The target is a MarR-family DNA-binding transcriptional regulator from unclassified Hyphomicrobiales.

Target sequence: MAKGLDLTDTPAFLLLLAANLMARPFADTLGRKHDLTLAEWRCMMVLASKSGLANIDVAEASGVDVMTASRALRRLARHGRLERRLDPADKRRMVGTLTQKGLQLYRTIAVSAEQRLEMLLTDLSARDRAELSRYLRAIIGRLR

Starting minibinder: MTEEERRIVRKLLRGELPTDEDMRLIERLRDESDDPVVRALMRIVTGDEPFSAAAFRELERRLE

A model of the two together, with the target as the first chain:
Amino acid sequence: MAKGLDLTDTPAFLLLLAANLMARPFADTLGRKHDLTLAEWRCMMVLASKSGLANIDVAEASGVDVMTASRALRRLARHGRLERRLDPADKRRMVGTLTQKGLQLYRTIAVSAEQRLEMLLTDLSARDRAELSRYLRAIIGRLR
Amino acid sequence: MTEEERRIVRKLLRGELPTDEDMRLIERLRDESDDPVVRALMRIVTGDEPFSAAAFRELERRLE
Repeated sequence: MAKGLDLTDTPAFLLLLAANLMARPFADTLGRKHDLTLAEWRCMMVLASKSGLANIDVAEASGVDVMTASRALRRLARHGRLERRLDPADKRRMVGTLTQKGLQLYRTIAVSAEQRLEMLLTDLSARDRAELSRYLRAIIGRLR
Repeated sequence: MTEEERRIVRKLLRGELPTDEDMRLIERLRDESDDPVVRALMRIVTGDEPFSAAAFRELERRLE
């Protein structure tokens, strides 16, 4: 293998690999247990953190494209997990908020997701996890 | 911009959720619109380009 062409041991490749390995079994569980896609779950996490967002804001915050976010938000609304209203601060805009049904589902999944992550990260100390988050936020900050 | 393009851009800026028909229009405009600013925005909307809040603000100005 030529020098400088093996990118599989770089932090960038390892980040992608870890994300994919973590996401796949979780996405399958979301589909079976809750009739929920990973894209919908990402949108729910954003809306649980910051309520009253338009689809373009959800896309920006979640890292999915606007069409993916829009499909996810439509599906959440169809299942009664999202409601839409005029933005109180700008009545020309529509924003989304999780319903009580959506919030309850979010809390149920968040507990399970936290438990799964603890098992996967058991060998990392609280400091290791904080440092990992700090590095990831630095990368995200450069990309935004 | 054509009226069709104005309609879909306005819908996106207002936070209205695209229908399936709207999504097909977005993909067609991404590929075929004669307006290069519209094509660029639709590439962002479909995820073919990274998100840019500045691009959305530019189109908001053009709708005025």

All structures and binding outcomes here are predictions drawn from a modelled interface, not measurements.

## Mutant 1

What do R14F, G47R and F51Q do to the starting binder?

Prediction: A large loss. Originally, R14 forms a backbone hydrogen bond with target M94, G47 grazes target D65, and F51 rests against target E60 and V66. The mutant has no reliable pose, leaving the cause unresolved. The starting sequence remains the working design.

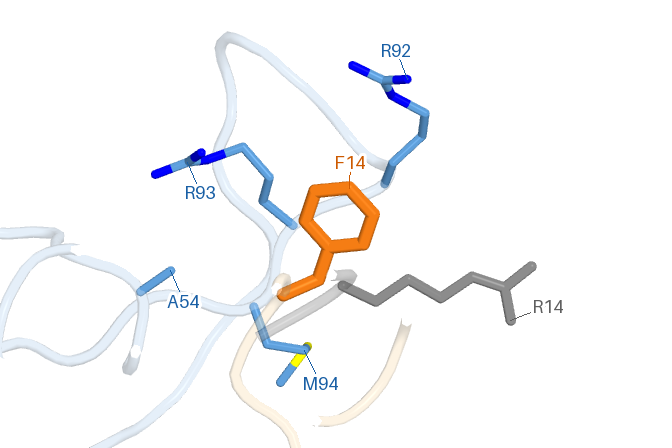
R14F near target R92, R93 and M94, with the old side chain gray, the new one orange and target residues blue. In every panel, a dashed line is a polar contact in that particular model; only those that persist from model to model count as bonds in the text.

## Mutant 2

How do three aromatic edits, R14Y, I26W and V45F, fare?

Prediction: The modelled interface deteriorates. I26 and V45 both lie against target M67, and V45 also makes backbone hydrogen bonds with target V66 and M67. Bulky rings may crowd this close approach, though the mutant cannot be placed with confidence.

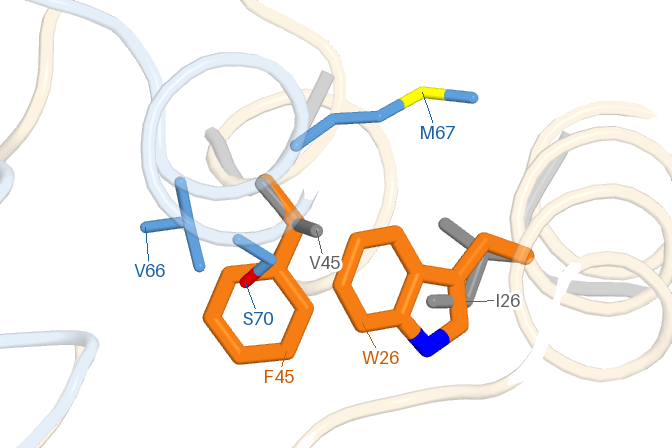
V45F and I26W beside target V66, M67 and S70.

## Mutant 3

What comes of R14M, P18Y and V45I?

Prediction: A gain, making this the working design. M14 keeps the backbone bond to target M94 and adds packing against target R92. Y18 reaches target V66, while I45 retains its packing but loses the backbone bond to target M67. Elsewhere, binder L12 meets target I56 and V66, binder L17 leaves target S70, and binder F51 leaves target E60 and V66. Better nonpolar coverage may explain the gain, but no edit can take sole credit.

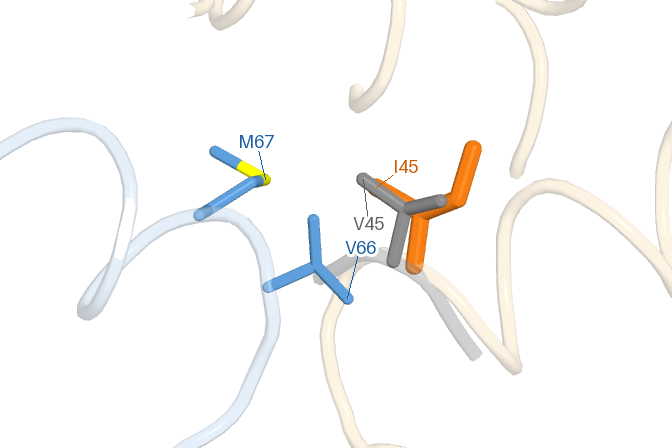
V45I beside target V66 and M67.

## Mutant 4

What if L17A, I45A, T46V and E58R come next?

Prediction: A large loss, with no dependable pose. L17 normally nestles among target N55, L73, R74 and R84, I45 and T46 meet target M67, and E58 has no steady partner. The two alanines probably remove useful packing.

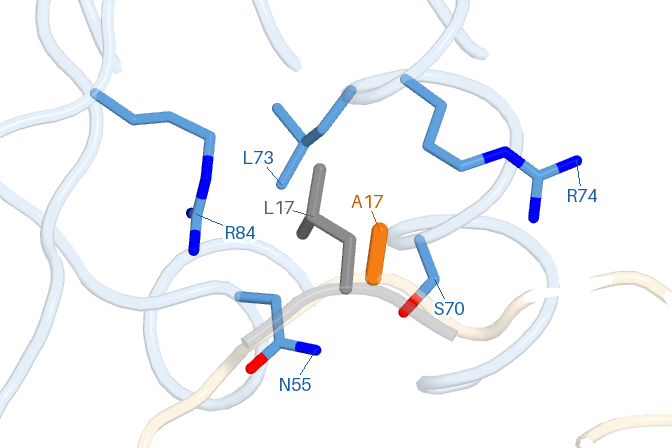
L17A overlaid on the earlier pose, among target N55, L73, R74 and R84.

## Mutant 5

What does L12N do alone?

Prediction: The modelled interface deteriorates sharply, and no convincing pose remains. Leucine here touches target I56 and V66, two hydrophobic side chains that polar asparagine probably suits poorly.

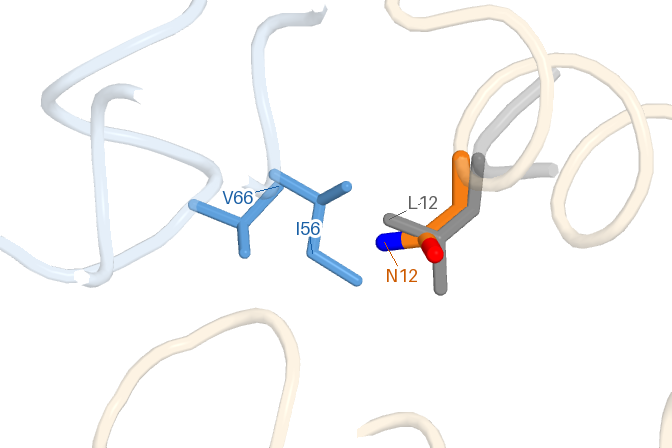
L12N overlaid on the earlier pose, beside target I56 and V66.

## Mutant 6

How does the binder respond to L12I, L17A, M23V and I45A?

Prediction: With a large loss. All four original residues pack against the target, M23 across its M67, S70 and R71. Shortening or reshaping them together may loosen several patches, though the mutant's placement is too uncertain to tell.

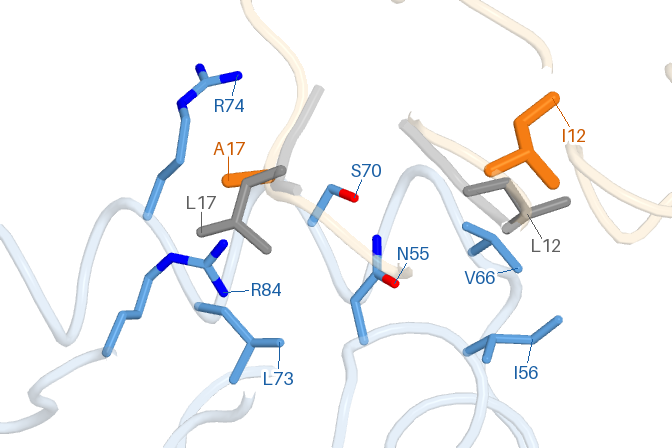
L17A and L12I overlaid on the earlier pose, near target I56, V66, L73 and R74.

## Mutant 7

What follows from M14S, Y18T, M23V and T46V?

Prediction: The modelled interface deteriorates greatly, leaving no trustworthy pose. Shorter side chains may fail to reach target R92 from position 14, target V66 from 18 and target R71 from 23. T46V also removes a hydroxyl near target M67.

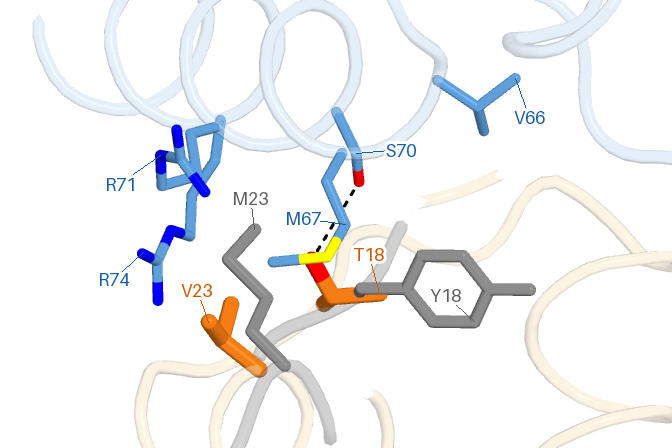
Y18T and M23V near target V66, M67, S70, R71 and R74.

## Mutant 8

And if M14S and Y18T accompany E27F and I45A?

Prediction: Again a large loss. Y18 and I45 ordinarily cover target V66, while E27 and I45 meet target M67. Reduced coverage is a plausible cause, but there is no reliable new pose to inspect.

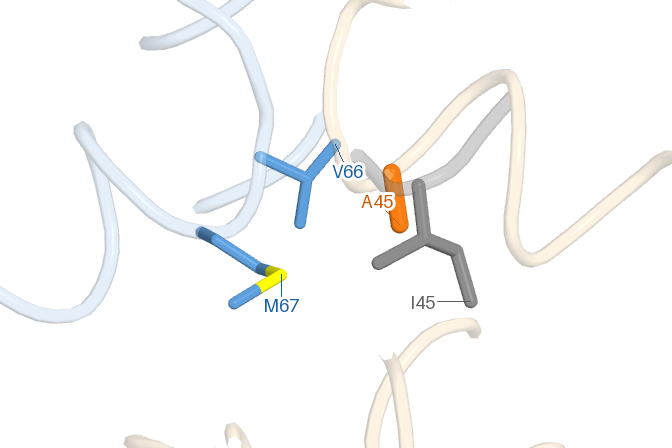
I45A overlaid on the earlier pose, beside target V66 and M67.

## Mutant 9

What is the effect of F56M?

Prediction: Essentially no change, so the edit is set aside. Methionine packs against target I56 as phenylalanine does, suggesting that this contact does not require a ring.

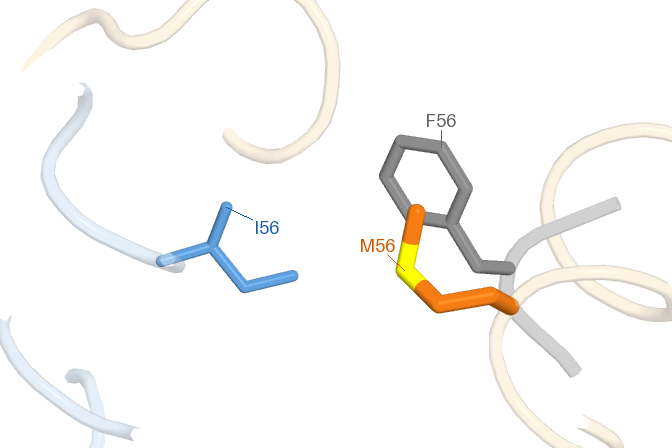
Binder edit F56M beside target I56.

## Mutant 10

How about I26V, E27G and F56I?

Prediction: A loss. V26 only brushes target M67, and G27 gives up that contact. The new isoleucine still meets target I56, and binder F51 regains target E60. Thinner packing around target M67 may be responsible, or glycine may destabilize the binder's second helix.

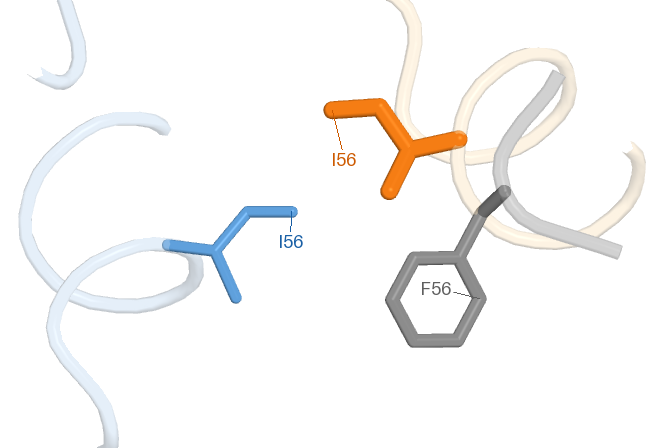
Binder edit F56I beside target I56.

## Mutant 11

What happens when T19D adds a negative charge?

Prediction: The modelled interface holds steady. Aspartate, like threonine, only skims target R74, forming no salt bridge. Binder F51 picks up target E60, but the working design stays as it is.

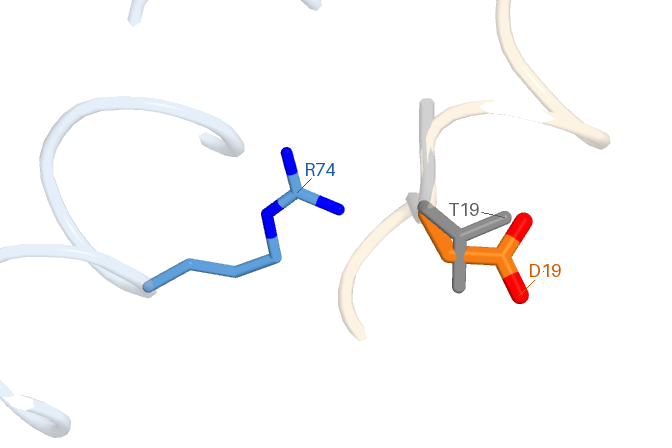
T19D near target R74.

## Mutant 12

Does L13A make a difference?

Prediction: Hardly any, and the edit is not kept. Both side chains make only marginal contact with target R93, so there seems little to lose. Binder F51 adds contacts with target E60 and V66 without evident benefit.

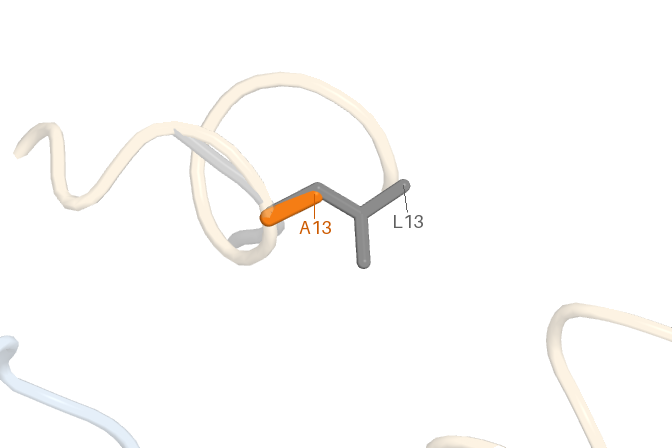
L13A, with no target residue close enough to draw.

## Mutant 13

Where do Y18S, D20S, I26V and F51R lead?

Prediction: To a large loss, without a credible pose. The edits remove Y18's ring from target V66 and S70 and the charge that pairs D20 with target R74. They also trim I26 beside target M67 and put a charge where F51 meets hydrophobic target I56. Any of these could contribute.

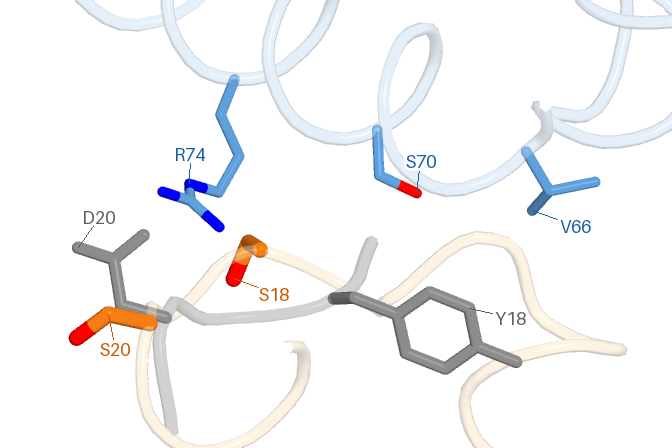
Y18S and D20S overlaid on the earlier pose, near target V66, S70 and R74.

## Mutant 14

What about Y18S by itself?

Prediction: The modelled interface deteriorates severely, and the binder's placement becomes uncertain. Serine could still offer the backbone hydrogen bond to target R74, so the likelier cause is losing the ring's packing against target V66 and S70.

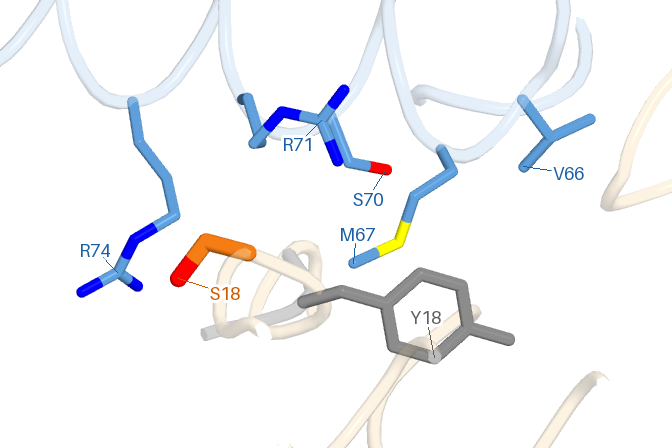
Y18S near target V66, S70 and R74.

## Mutant 15

And I45A on its own?

Prediction: This edit too brings a large loss, with no settled pose. Isoleucine covers target V66 and M67 while its backbone bonds to that valine. Alanine's lone methyl group is probably too small to support the arrangement.

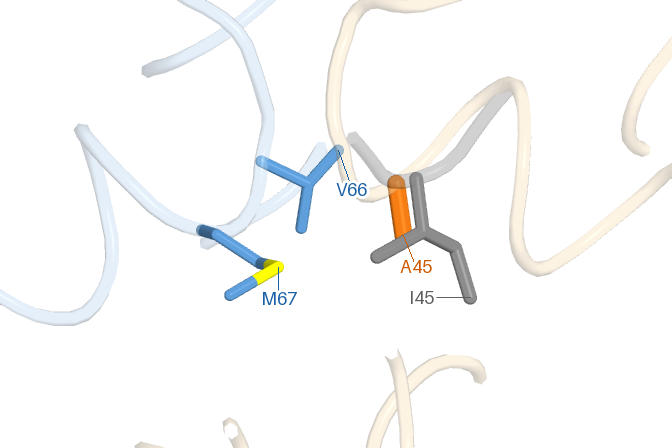
I45A beside target V66 and M67.

## Mutant 16

How do T19D, F51V, F56M and E60I behave together?

Prediction: The modelled interface improves, and all four edits enter the working design. Position 51 moves from target I56 to target A59 and E60, while M56 touches both target I56 and V66. Binder A53 gains packing against target I56 and a backbone hydrogen bond to target E60. Meanwhile, binder L12 leaves target V66, and binder Y18 leaves target S70.

Binder D19 remains peripheral, and binder I60 has no steady contact. Since T19D and F56M are each neutral alone, the gain presumably involves the other edits or the combination.

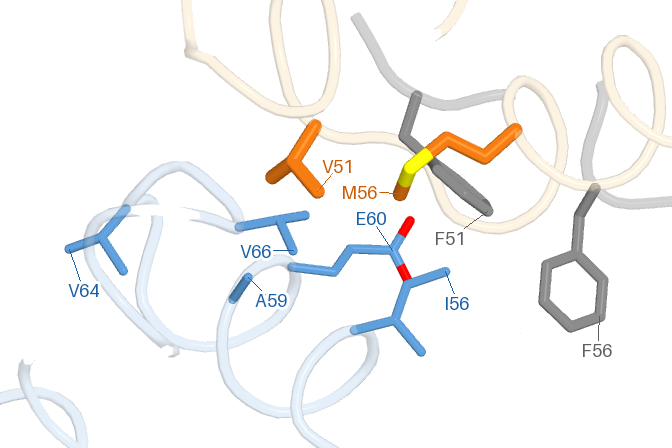
F51V and F56M among target I56, A59, E60, V64 and V66.

## Mutant 17

What does T46I do to this working design?

Prediction: It produces a large loss. Threonine sits against target M67, and the mutant has no reliable pose. Isoleucine might seem a natural partner for methionine, but the site may need threonine's smaller size or its hydroxyl.

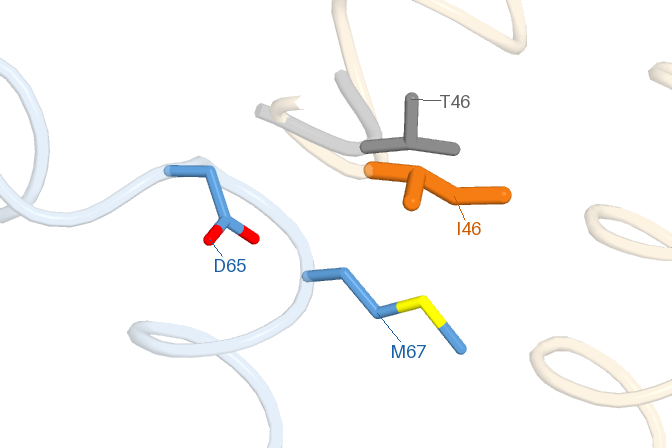
T46I near target D65 and M67.

## Mutant 18

How does L13A fare in this background?

Prediction: This time there is a gain, and the edit is carried forward. A13 still only grazes target R93. Elsewhere, binder R57 forms a salt bridge with target D57, while binder I26 and A53 lose their packing against target M67 and I56, respectively. The local contacts do not explain the result, though a subtle repositioning might.

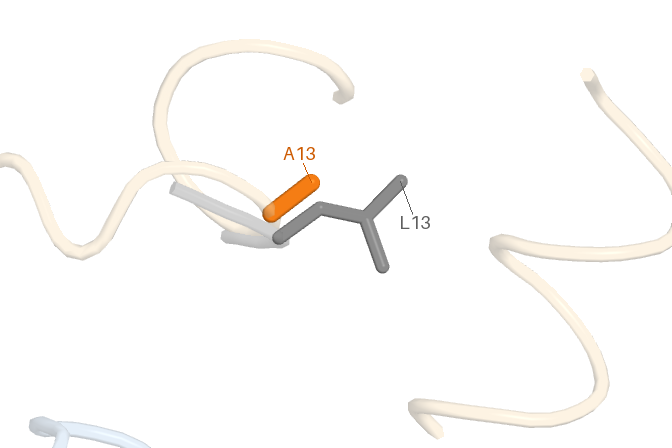
L13A, with no target residue within drawing range.

## Mutant 19

What results from enlarging a ring with Y18W?

Prediction: A loss, so tyrosine stays. W18 keeps the contact with target V66 and the backbone bond to target R74. Both W18 and binder M23 gain target S70, and binder V51 gains target D65 and V66, but binder L17 loses target N55. The larger ring may disturb the loop's fit despite the added contacts.

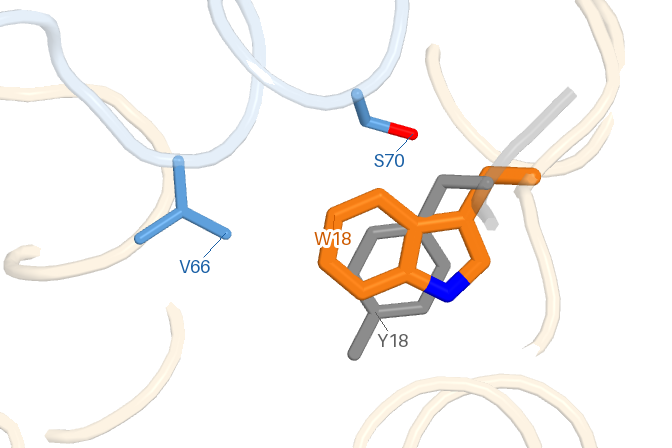
Y18W beside target V66 and S70.

## What does this target want?

The best design is mutant 18, a large predicted gain over the start with a confidently modelled interface. It carries L13A, R14M, P18Y, T19D, V45I, F51V, F56M and E60I.

Final sequence: MTEEERRIVRKLAMGELYDDEDMRLIERLRDESDDPVVRALMRIITGDEPVSAAAMRELIRRLE

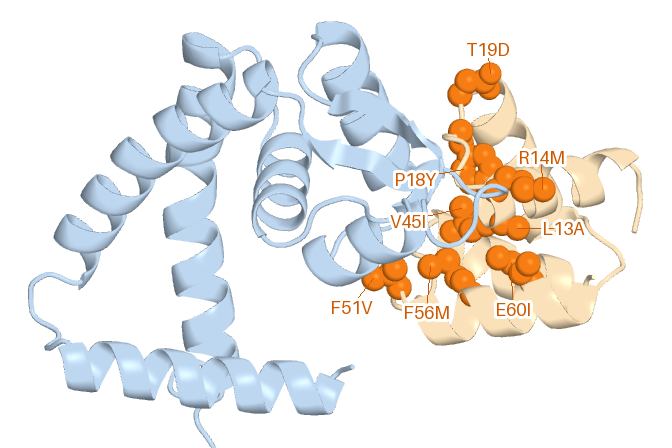
The final complex, with the target pale blue, the binder pale orange and side chains that differ from the start as orange spheres.

The predictions favor well-fitted nonpolar coverage of target I56, V66 and M67. Single edits give the clearest support for hydrophobic leucine at binder position 12, tyrosine's ring at 18, branched isoleucine at 45 and compact threonine at 46. Binder position 56 accepts phenylalanine or methionine.

Other features of the favored model are not tested in isolation. Binder L17 packs among target N55, L73, R74 and R84, binder M23 and E27 meet target M67, and binder V51 lies against target A59 and E60. Salt bridges join binder D20 to target R74 and binder R57 to target D57, while the binder's backbone supplies hydrogen bonds at positions 14 to 16, 18, 45 and 53.

The predictions argue against polar asparagine at binder position 12, small side chains at 18 or 45, and extra bulk in the form of Y18W or T46I. They favor fit over sheer contact, and they suggest retrying a neutral edit such as L13A once the rest of the binder has changed.